Q: The target is LYR motif-containing protein 2 from Pyroglyphidae: MSRRRLQDNTLSLFHFIRRQRTLSLYRQFFRLIQKIDNKQQRMEIRNWIREEFYNMKHITDKELIDMNLTRGNNALKELENFLRQSHAFKD

The starting antibody Fv, numbered sequentially along each chain: VH: EVQLQQSGAELVKPGASVKLSCTASGFTFTFSSMHWVKQRPEQGLEWIGRIRLGTGSTKYDPKFQGKATITADTSSNSAYLQLSSLTSEDTAVYYCSRYSVFSGSDYWGQGTLVTVSA VL: DIQMTQSPSSLSASLGGKVTITCKASQDIDEFLAWYQHKPGKGPRLLIHYAKNLEPGIPSRFSGSGSGRDYSFSISNLEPEDIATYYCLQSNNGWTFGGGTKLEIK

Co-folded model of the target and the binder:
């Protein structure tokens, strides 16, 4: 393997790991969204989440990626807490 | 209850920039956004853009791209509208509005008059 | 971007009467449409959200309907306090206001 290939694998591993974390976060949001009974709220949150993750596709800066993942996890927690308190959960 | 307080009236010269503020009191939820709206006399209401308070992400009406910059400071529950390269067409009242998906309601500031005069 | 066409631009009606205002979107907005009342010197006031849902504290003489691209707003039993400019707002993709309807009562 060339030296360039080793460096490329390191960058690829970083982005692969962050990509997997991003997909996991998106799936967790999707599961929560499906539990919302109110159609207006469900569609609005779905559109919100799709826009935010679409915008993240263009980000390559490591620190910005990590910051957005942290903000996303906090938003997921807030959504879950809100739905639990409002008794909006189906389960 | 959420209340929105906007900064005071501005008298500015053409070519200058101005930065308006909007401060929310009360609870702020991550799935909330701050919107900015322009009202010129006889022209009705125009949406400028919004910032999502949890992520800082912005969206603008194409007419205001390059003219307006929206920022937020979550530690002070404030959002800001900066207008650049001011002309007489920028003379208007500027409103901020907070929208939250889960409350189903919005809140509006009192408006800030910006007057651009030579 | 989504364009909103609001009709008419002005109305004159009698006390106790009924008026209807329409908004047409350039594309389907999935009922993400609101109706606002705006009086000089005050911020806009939300009357109806999601096409037909009356806000708390708003009298039932205000009503909204529609779907897809075509939406209507009505005020029955007009009162002097209803003198204002009314706007539709789509919120499906960004915000777009209609051009407004100035209501006068004679």
């Amino acid at each position: 393997m060339s030296r360039r290939r080793l460096q490329d694998n390191t960058l690829s591993l970083f982005h692969f790991i962050r990509r997997q974390r991003t997909l996991s976060l998106y799936r967790q949001f999707f599961r929560l969204i499906q539990k919302i009974d109110n159609k207006q709220q469900r569609m609005e949150i779905r559109n919100w989440i799709r826009e935010e993750f679409y915008n993240m596709k263009h980000i390559t800066d490591k620190e910005l990626i990590d910051m957005n993942l942290t903000r996303g996890n906090n938003a997921l927690k807030e959504l879950e807490n809100f739905l639990r308190q409002s008794h909006a959960f189906k389960d | 209850e959420v209340q929105l307080q906007q900064s005071g009236a501005e008298l500015v010269k053409p070519g200058a920039s101005v930065k308006l503020s909007c401060t929310a009191s009360g609870f702020t939820f991550t799935f909330s956004s701050m919107h900015w709206v322009k009202q010129r006399p006889e022209q009705g209401l125009e949406w400028i853009g919004r910032i999502r308070l949890g992520t800082g992400s912005t969206k603008y009406d194409p007419k205001f791209q390059g003219k307006a910059t929206i920022t937020a400071d979550t530690s002070s529950n404030s959002a800001y509208l900066q207008l650049s390269s001011l002309t007489s067409e920028d003379t208007a009242v500027y409103y901020c509005s907070r929208y939250s998906v889960f409350s189903g309601s919005d809140y509006w500031g009192q408006g800030t008059l910006v007057t651009v005069s030579a | 971007d989504i364009q909103m066409t609001q009709s008419p631009s002005s109305l004159s009606a009698s006390l106790g009467g009924k008026v209807t205002i329409t908004c047409k979107a350039s594309q389907d907005i999935d009922e993400f449409l609101a109706w606002y009342q705006h009086k000089p010197g005050k911020g806009p006031r939300l009357l109806i959200h999601y096409a037909k849902n009356l806000e708390p504290g708003i009298p039932s003489r205000f009503s909204g309907s529609g779907s897809g691209r075509d939406y209507s707003f009505s005020i029955s039993n007009l009162e002097p306090e209803d003198i204002a400019t009314y706007y539709c707002l789509q919120s499906n993709n960004g915000w777009t206001f209609g051009g407004g309807t100035k209501l006068e009562i004679k």

A: All structures and binding effects here are computed, not measured.

Q: What would you anticipate from heavy V101R with light Y50S?

A: A predicted decline. Heavy V101 in CDR-H3 lies against target Q41, E44, I45 and W48, and light Y50 in CDR-L2 against target Q40. Arginine may suit that partly greasy patch poorly, but the variant cannot be placed reliably, so the cause is uncertain.

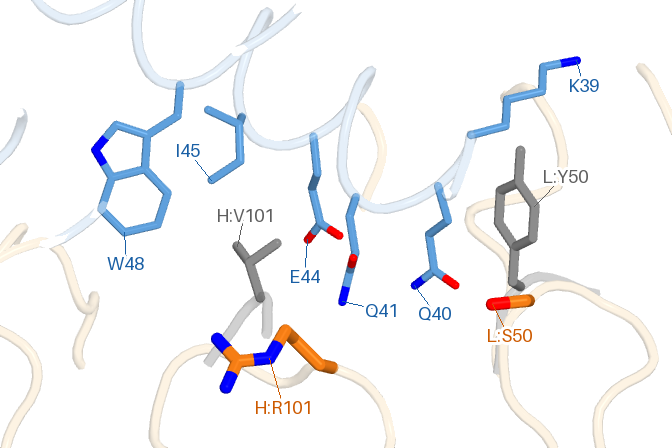
Heavy V101R and light Y50S overlaid on the earlier pose near target Q40 and W48, with old side chains gray, new ones orange and target residues blue. The close-ups each come from a single predicted structure, whose polar contacts are dashed; the text goes by what most predictions agree on, which may be fewer bonds.

Q: Is heavy F29Y with light N53S beneficial, detrimental or neutral?

A: Strongly beneficial in the prediction, making it the running best. Heavy 29 in CDR-H1 loosens against target E78, light 53 loses its faint touch on target Q40, and light H49 gains a hydrogen bond to that glutamine. These small changes hardly explain the gain.

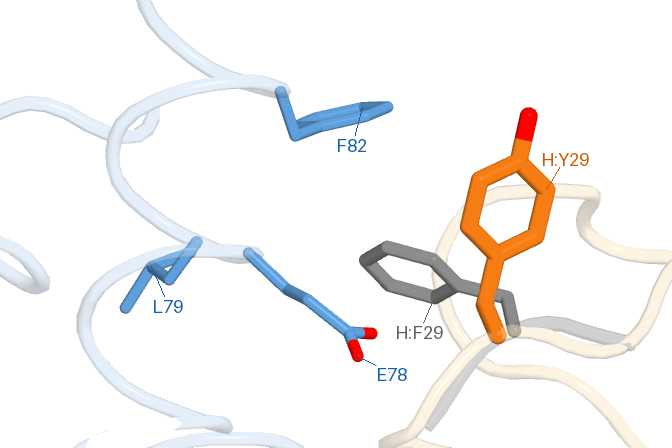
Heavy F29Y beside target E78, L79 and F82.

Q: Could heavy G54Y/V101P/G104V weaken the interaction?

A: Unlikely; predicted binding strengthens, and this becomes the running best. In CDR-H2, heavy Y54 rests on target R71, which glycine only grazed. Heavy P101 keeps valine's contacts with target E44, I45 and W48 and may stiffen the loop, while heavy V104 brushes target Q41. The pose shifts and sheds two salt bridges, so credit is hard to assign.

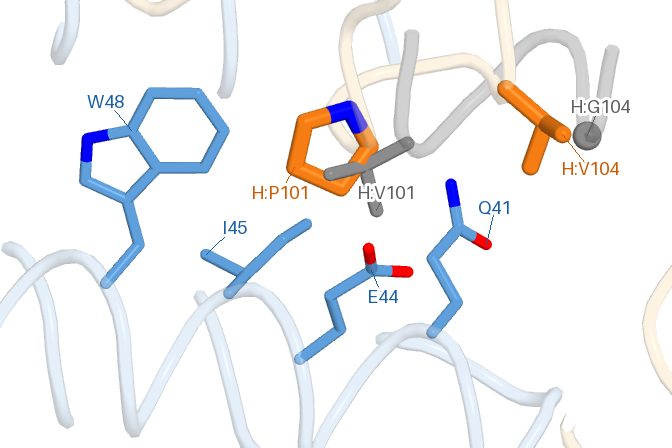
Heavy V101P/G104V near target Q41, E44, I45 and W48.

Q: Might heavy F27D/Y99P/F102I bind more poorly?

A: Yes, much poorer binding is expected, with no dependable pose. Heavy F27 lay against target E78, Y99 hydrogen-bonded to target E44, and F102 covered target I45, A75 and L79. Losing three aromatic rings, and putting an acid near a glutamate, plausibly explains the drop.

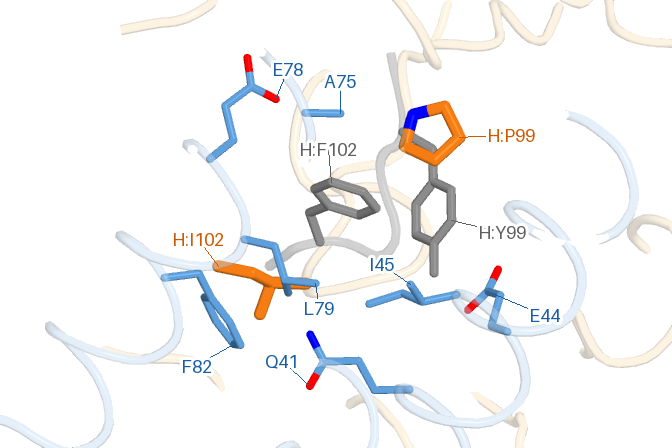
Heavy Y99P/F102I overlaid on the earlier pose near target E44, I45 and L79.

Q: What do you expect from heavy Y54W/F102L with light D30N?

A: A predicted improvement, carried forward as the running best. Where tyrosine leaned on target R71, heavy W54 nestles among target F29, E52, F53, M56, R71, G72 and A75 and hydrogen-bonds to the target backbone at N68. Heavy L102 settles on target E78, L79 and F82, and light N30 in CDR-L1 trades a hydrogen bond to target Q40 for contact with M43. The large indole filling a partly hydrophobic pocket is the likeliest contributor, though it is not isolated.

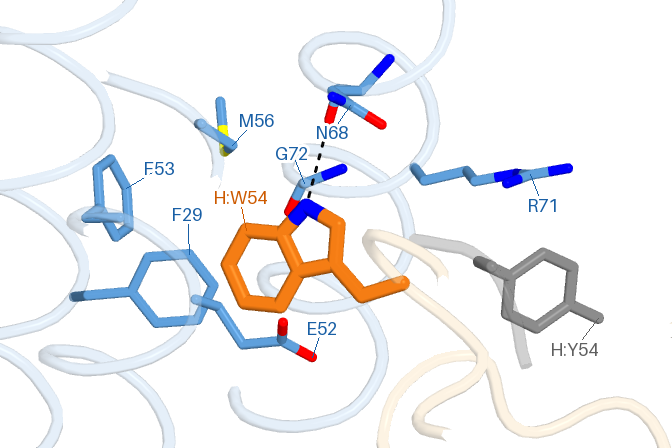
Heavy Y54W near target F29, F53, M56 and R71, with the old binder overlaid on the new pose.

Q: Which label fits heavy S32G/L102F with light Y50R?

A: Severely detrimental, as modelled. Heavy F102 adds contact with target I45, and light R50 turns a hydrogen bond with target E44 into a salt bridge while losing target N38. Heavy 32 skims target W48 either way. Glycine might loosen CDR-H1, but the contacts leave the loss unexplained.

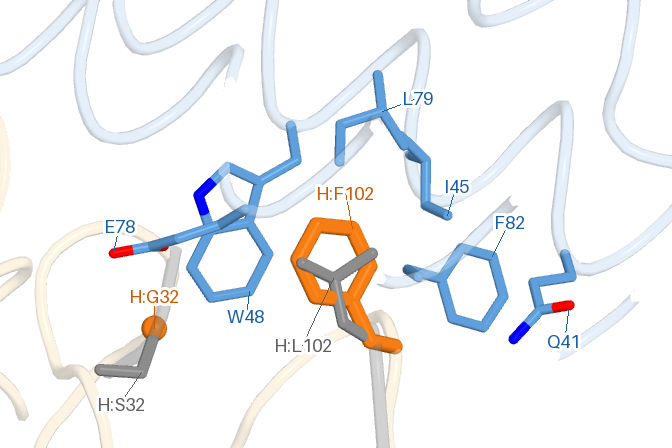
Heavy S32G/L102F near target I45, W48 and F82.

Q: Could heavy F31S/L53V with light Y50D weaken binding?

A: Unlikely; it is predicted to stay similar, and the running best stands. Heavy S31 only grazes target W48, I49 and A75, which phenylalanine covered, and heavy 53 stays marginal to target R71. Light D50 puts a like charge near target E44. The contacts do not explain this tolerance.

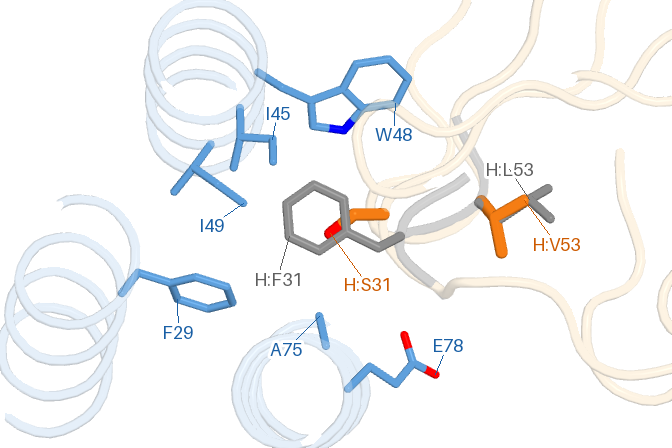
Heavy F31S/L53V near target W48, I49 and A75.

Q: Would heavy F31R/S33Y/R50M be expected to bind worse?

A: Yes, far worse, and in a different pose. Heavy R31 keeps only target W48, heavy 33 moves from target W48 to F82, and heavy M50 loses a faint contact with target E51. Since serine was tolerated at heavy 31, added charge or crowding seems likelier than loss of the ring alone.

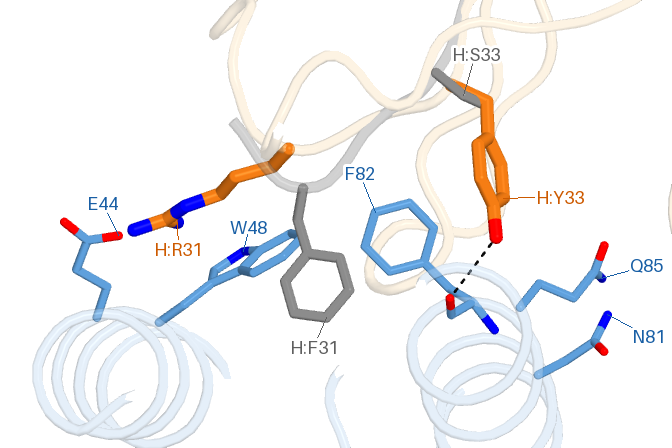
Heavy F31R/S33Y near target W48 and F82, with the old binder overlaid on the new pose.

Q: What outcome do you anticipate for heavy T30I/L102F with light F32H?

A: Essentially no predicted change. Heavy I30 gives up a side-chain hydrogen bond to target E78 but touches more of that helix. Light H32 leaves target M43 and E44 and bonds to the Q40 backbone. Heavy F102 again adds target I45, suggesting it was not the main problem alongside heavy S32G and light Y50R.

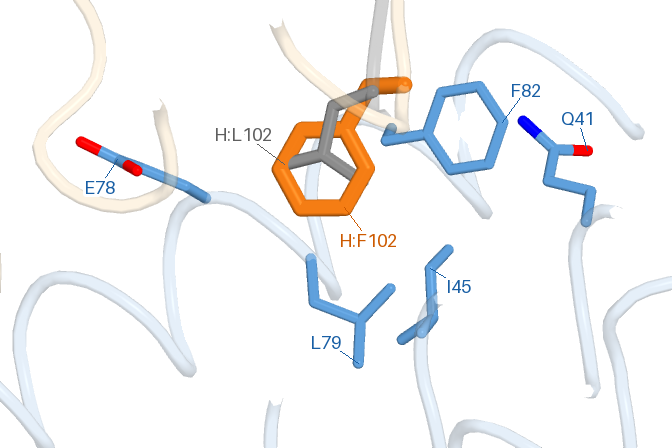
Heavy L102F beside target I45, L79 and F82.

Q: How would you label heavy W54L/P101I with light N92M?

A: Detrimental, by prediction. Heavy L54 reaches only target E52 and R71, probably too small for tryptophan's pocket. Heavy I101 keeps proline's contacts, and light 92 in CDR-L3 stays clear of the target, so suspicion falls mainly on heavy 54.

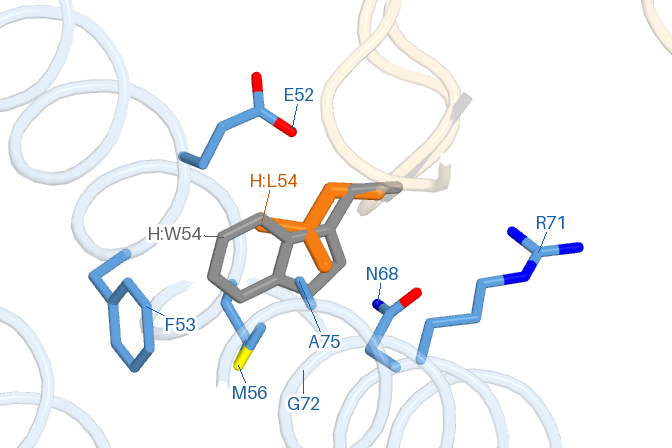
Heavy W54L near target E52, F53, M56 and R71.

Q: Could heavy Y29R/Y99F/L102M weaken the interaction?

A: Unlikely; modelled binding is about the same. Heavy R29 still lies on target E78, and M102 keeps leucine's contacts. Heavy F99 loses the hydrogen bond to target E44 but still rests on E44 and W48, so the ring may matter more than its hydroxyl.

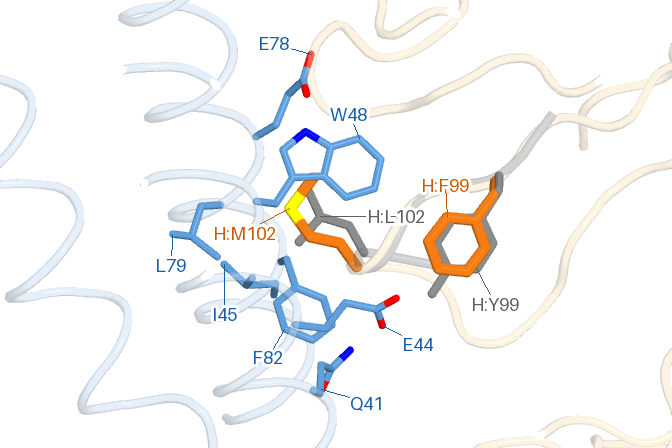
Heavy Y99F/L102M near target E44, W48, L79 and F82.

Q: Might heavy R52K/W54H with light E31H bind more poorly?

A: Yes, a large drop is predicted, and the pose shifts. Heavy K52 keeps the salt bridge to target E51 and adds one to E52, while light H31 leaves target Q40. Heavy H54 merely brushes target R71, again implicating the vacated pocket.

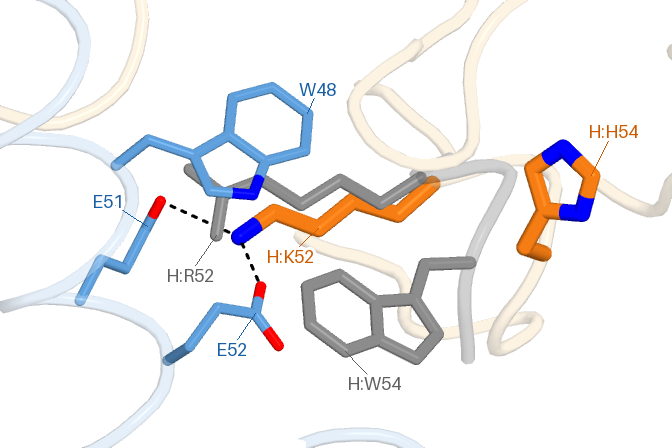
Heavy R52K/W54H near target W48, E51 and E52, with the old binder overlaid on the new pose.

Q: What would heavy L53Y with light E31D do?

A: Essentially nothing to predicted binding. Heavy 53 still only skims target R71, and the shorter acid at light 31 still meets target Q40.

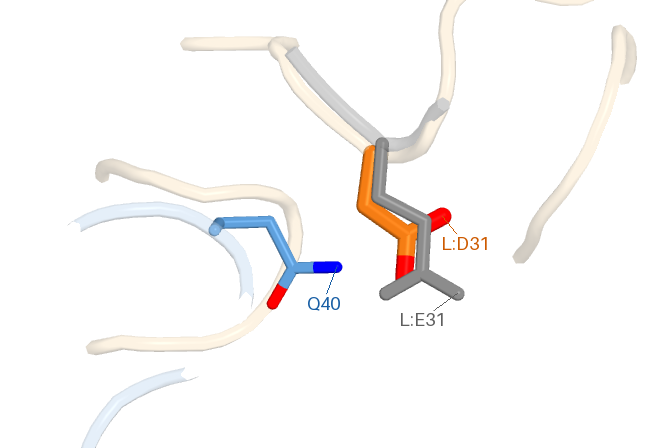
Light E31D beside target Q40.

Q: Beneficial, detrimental or neutral: heavy S57G with light Y50T?

A: Neutral, as computed. Heavy G57 loses a hydrogen bond to target N55, and light T50 keeps only Q40 of tyrosine's target contacts. New bonds from heavy T55 to target N55 and heavy R50 to target E51 may compensate.

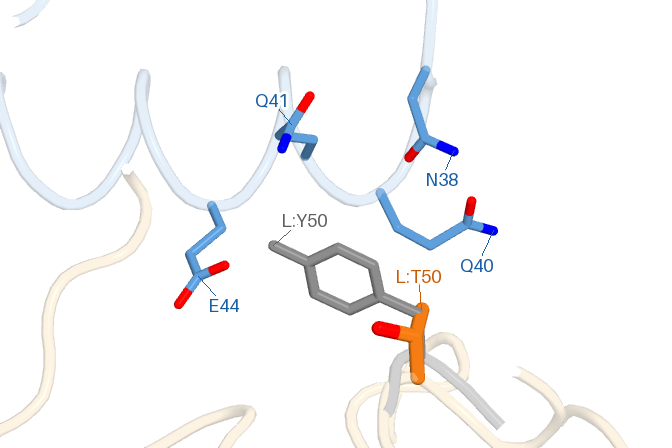
Light Y50T near target N38, Q40, Q41 and E44.

Q: Could heavy S32I/P101V with light Y50P weaken binding?

A: Yes, it is predicted to. Heavy V101 keeps its packing but loses the backbone hydrogen bond to target Q41, and heavy I32 still only grazes target W48. Light P50 retains just target Q40, as the tolerated threonine did, so altered loop shape may matter more than lost contact.

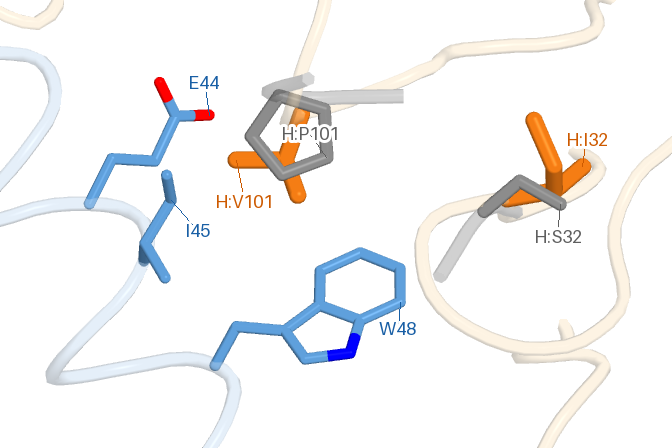
Heavy S32I/P101V near target E44, I45 and W48.

Q: Which design is best overall?

A: The one carrying heavy F29Y/G54W/V101P/F102L/G104V and light D30N/N53S, predicted to bind far better than the start, with a confidently modelled interface: VH: EVQLQQSGAELVKPGASVKLSCTASGFTYTFSSMHWVKQRPEQGLEWIGRIRLWTGSTKYDPKFQGKATITADTSSNSAYLQLSSLTSEDTAVYYCSRYSPLSVSDYWGQGTLVTVSA VL: DIQMTQSPSSLSASLGGKVTITCKASQDINEFLAWYQHKPGKGPRLLIHYAKSLEPGIPSRFSGSGSGRDYSFSISNLEPEDIATYYCLQSNNGWTFGGGTKLEIK

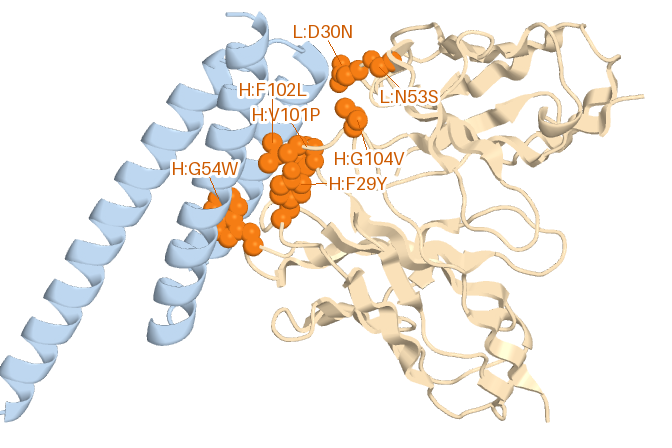
The final complex, target pale blue and binder pale orange, with side chains that differ from the start as orange spheres.

Q: What does this target want from a binder?

A: The predictions favor tryptophan at heavy 54, filling the pocket around target F29, F53, M56 and R71. They favor an aromatic ring at heavy 99 and proline at heavy 101 against target E44 and W48, and leucine, methionine or phenylalanine at heavy 102 on target L79 and F82. Heavy R52 pairs with target E51, heavy T30 and F31 hold target E78, and the light chain covers target Q40 to E44, though several of these contacts tolerate change.

The predictions argue against shrinking heavy 54, replacing heavy P101 or S32, proline at heavy 99, and combining charge at heavy 31 with bulk at heavy 33. Extra salt bridges do not guarantee better predicted binding. Because mutations always came in groups, each of these preferences is an inference.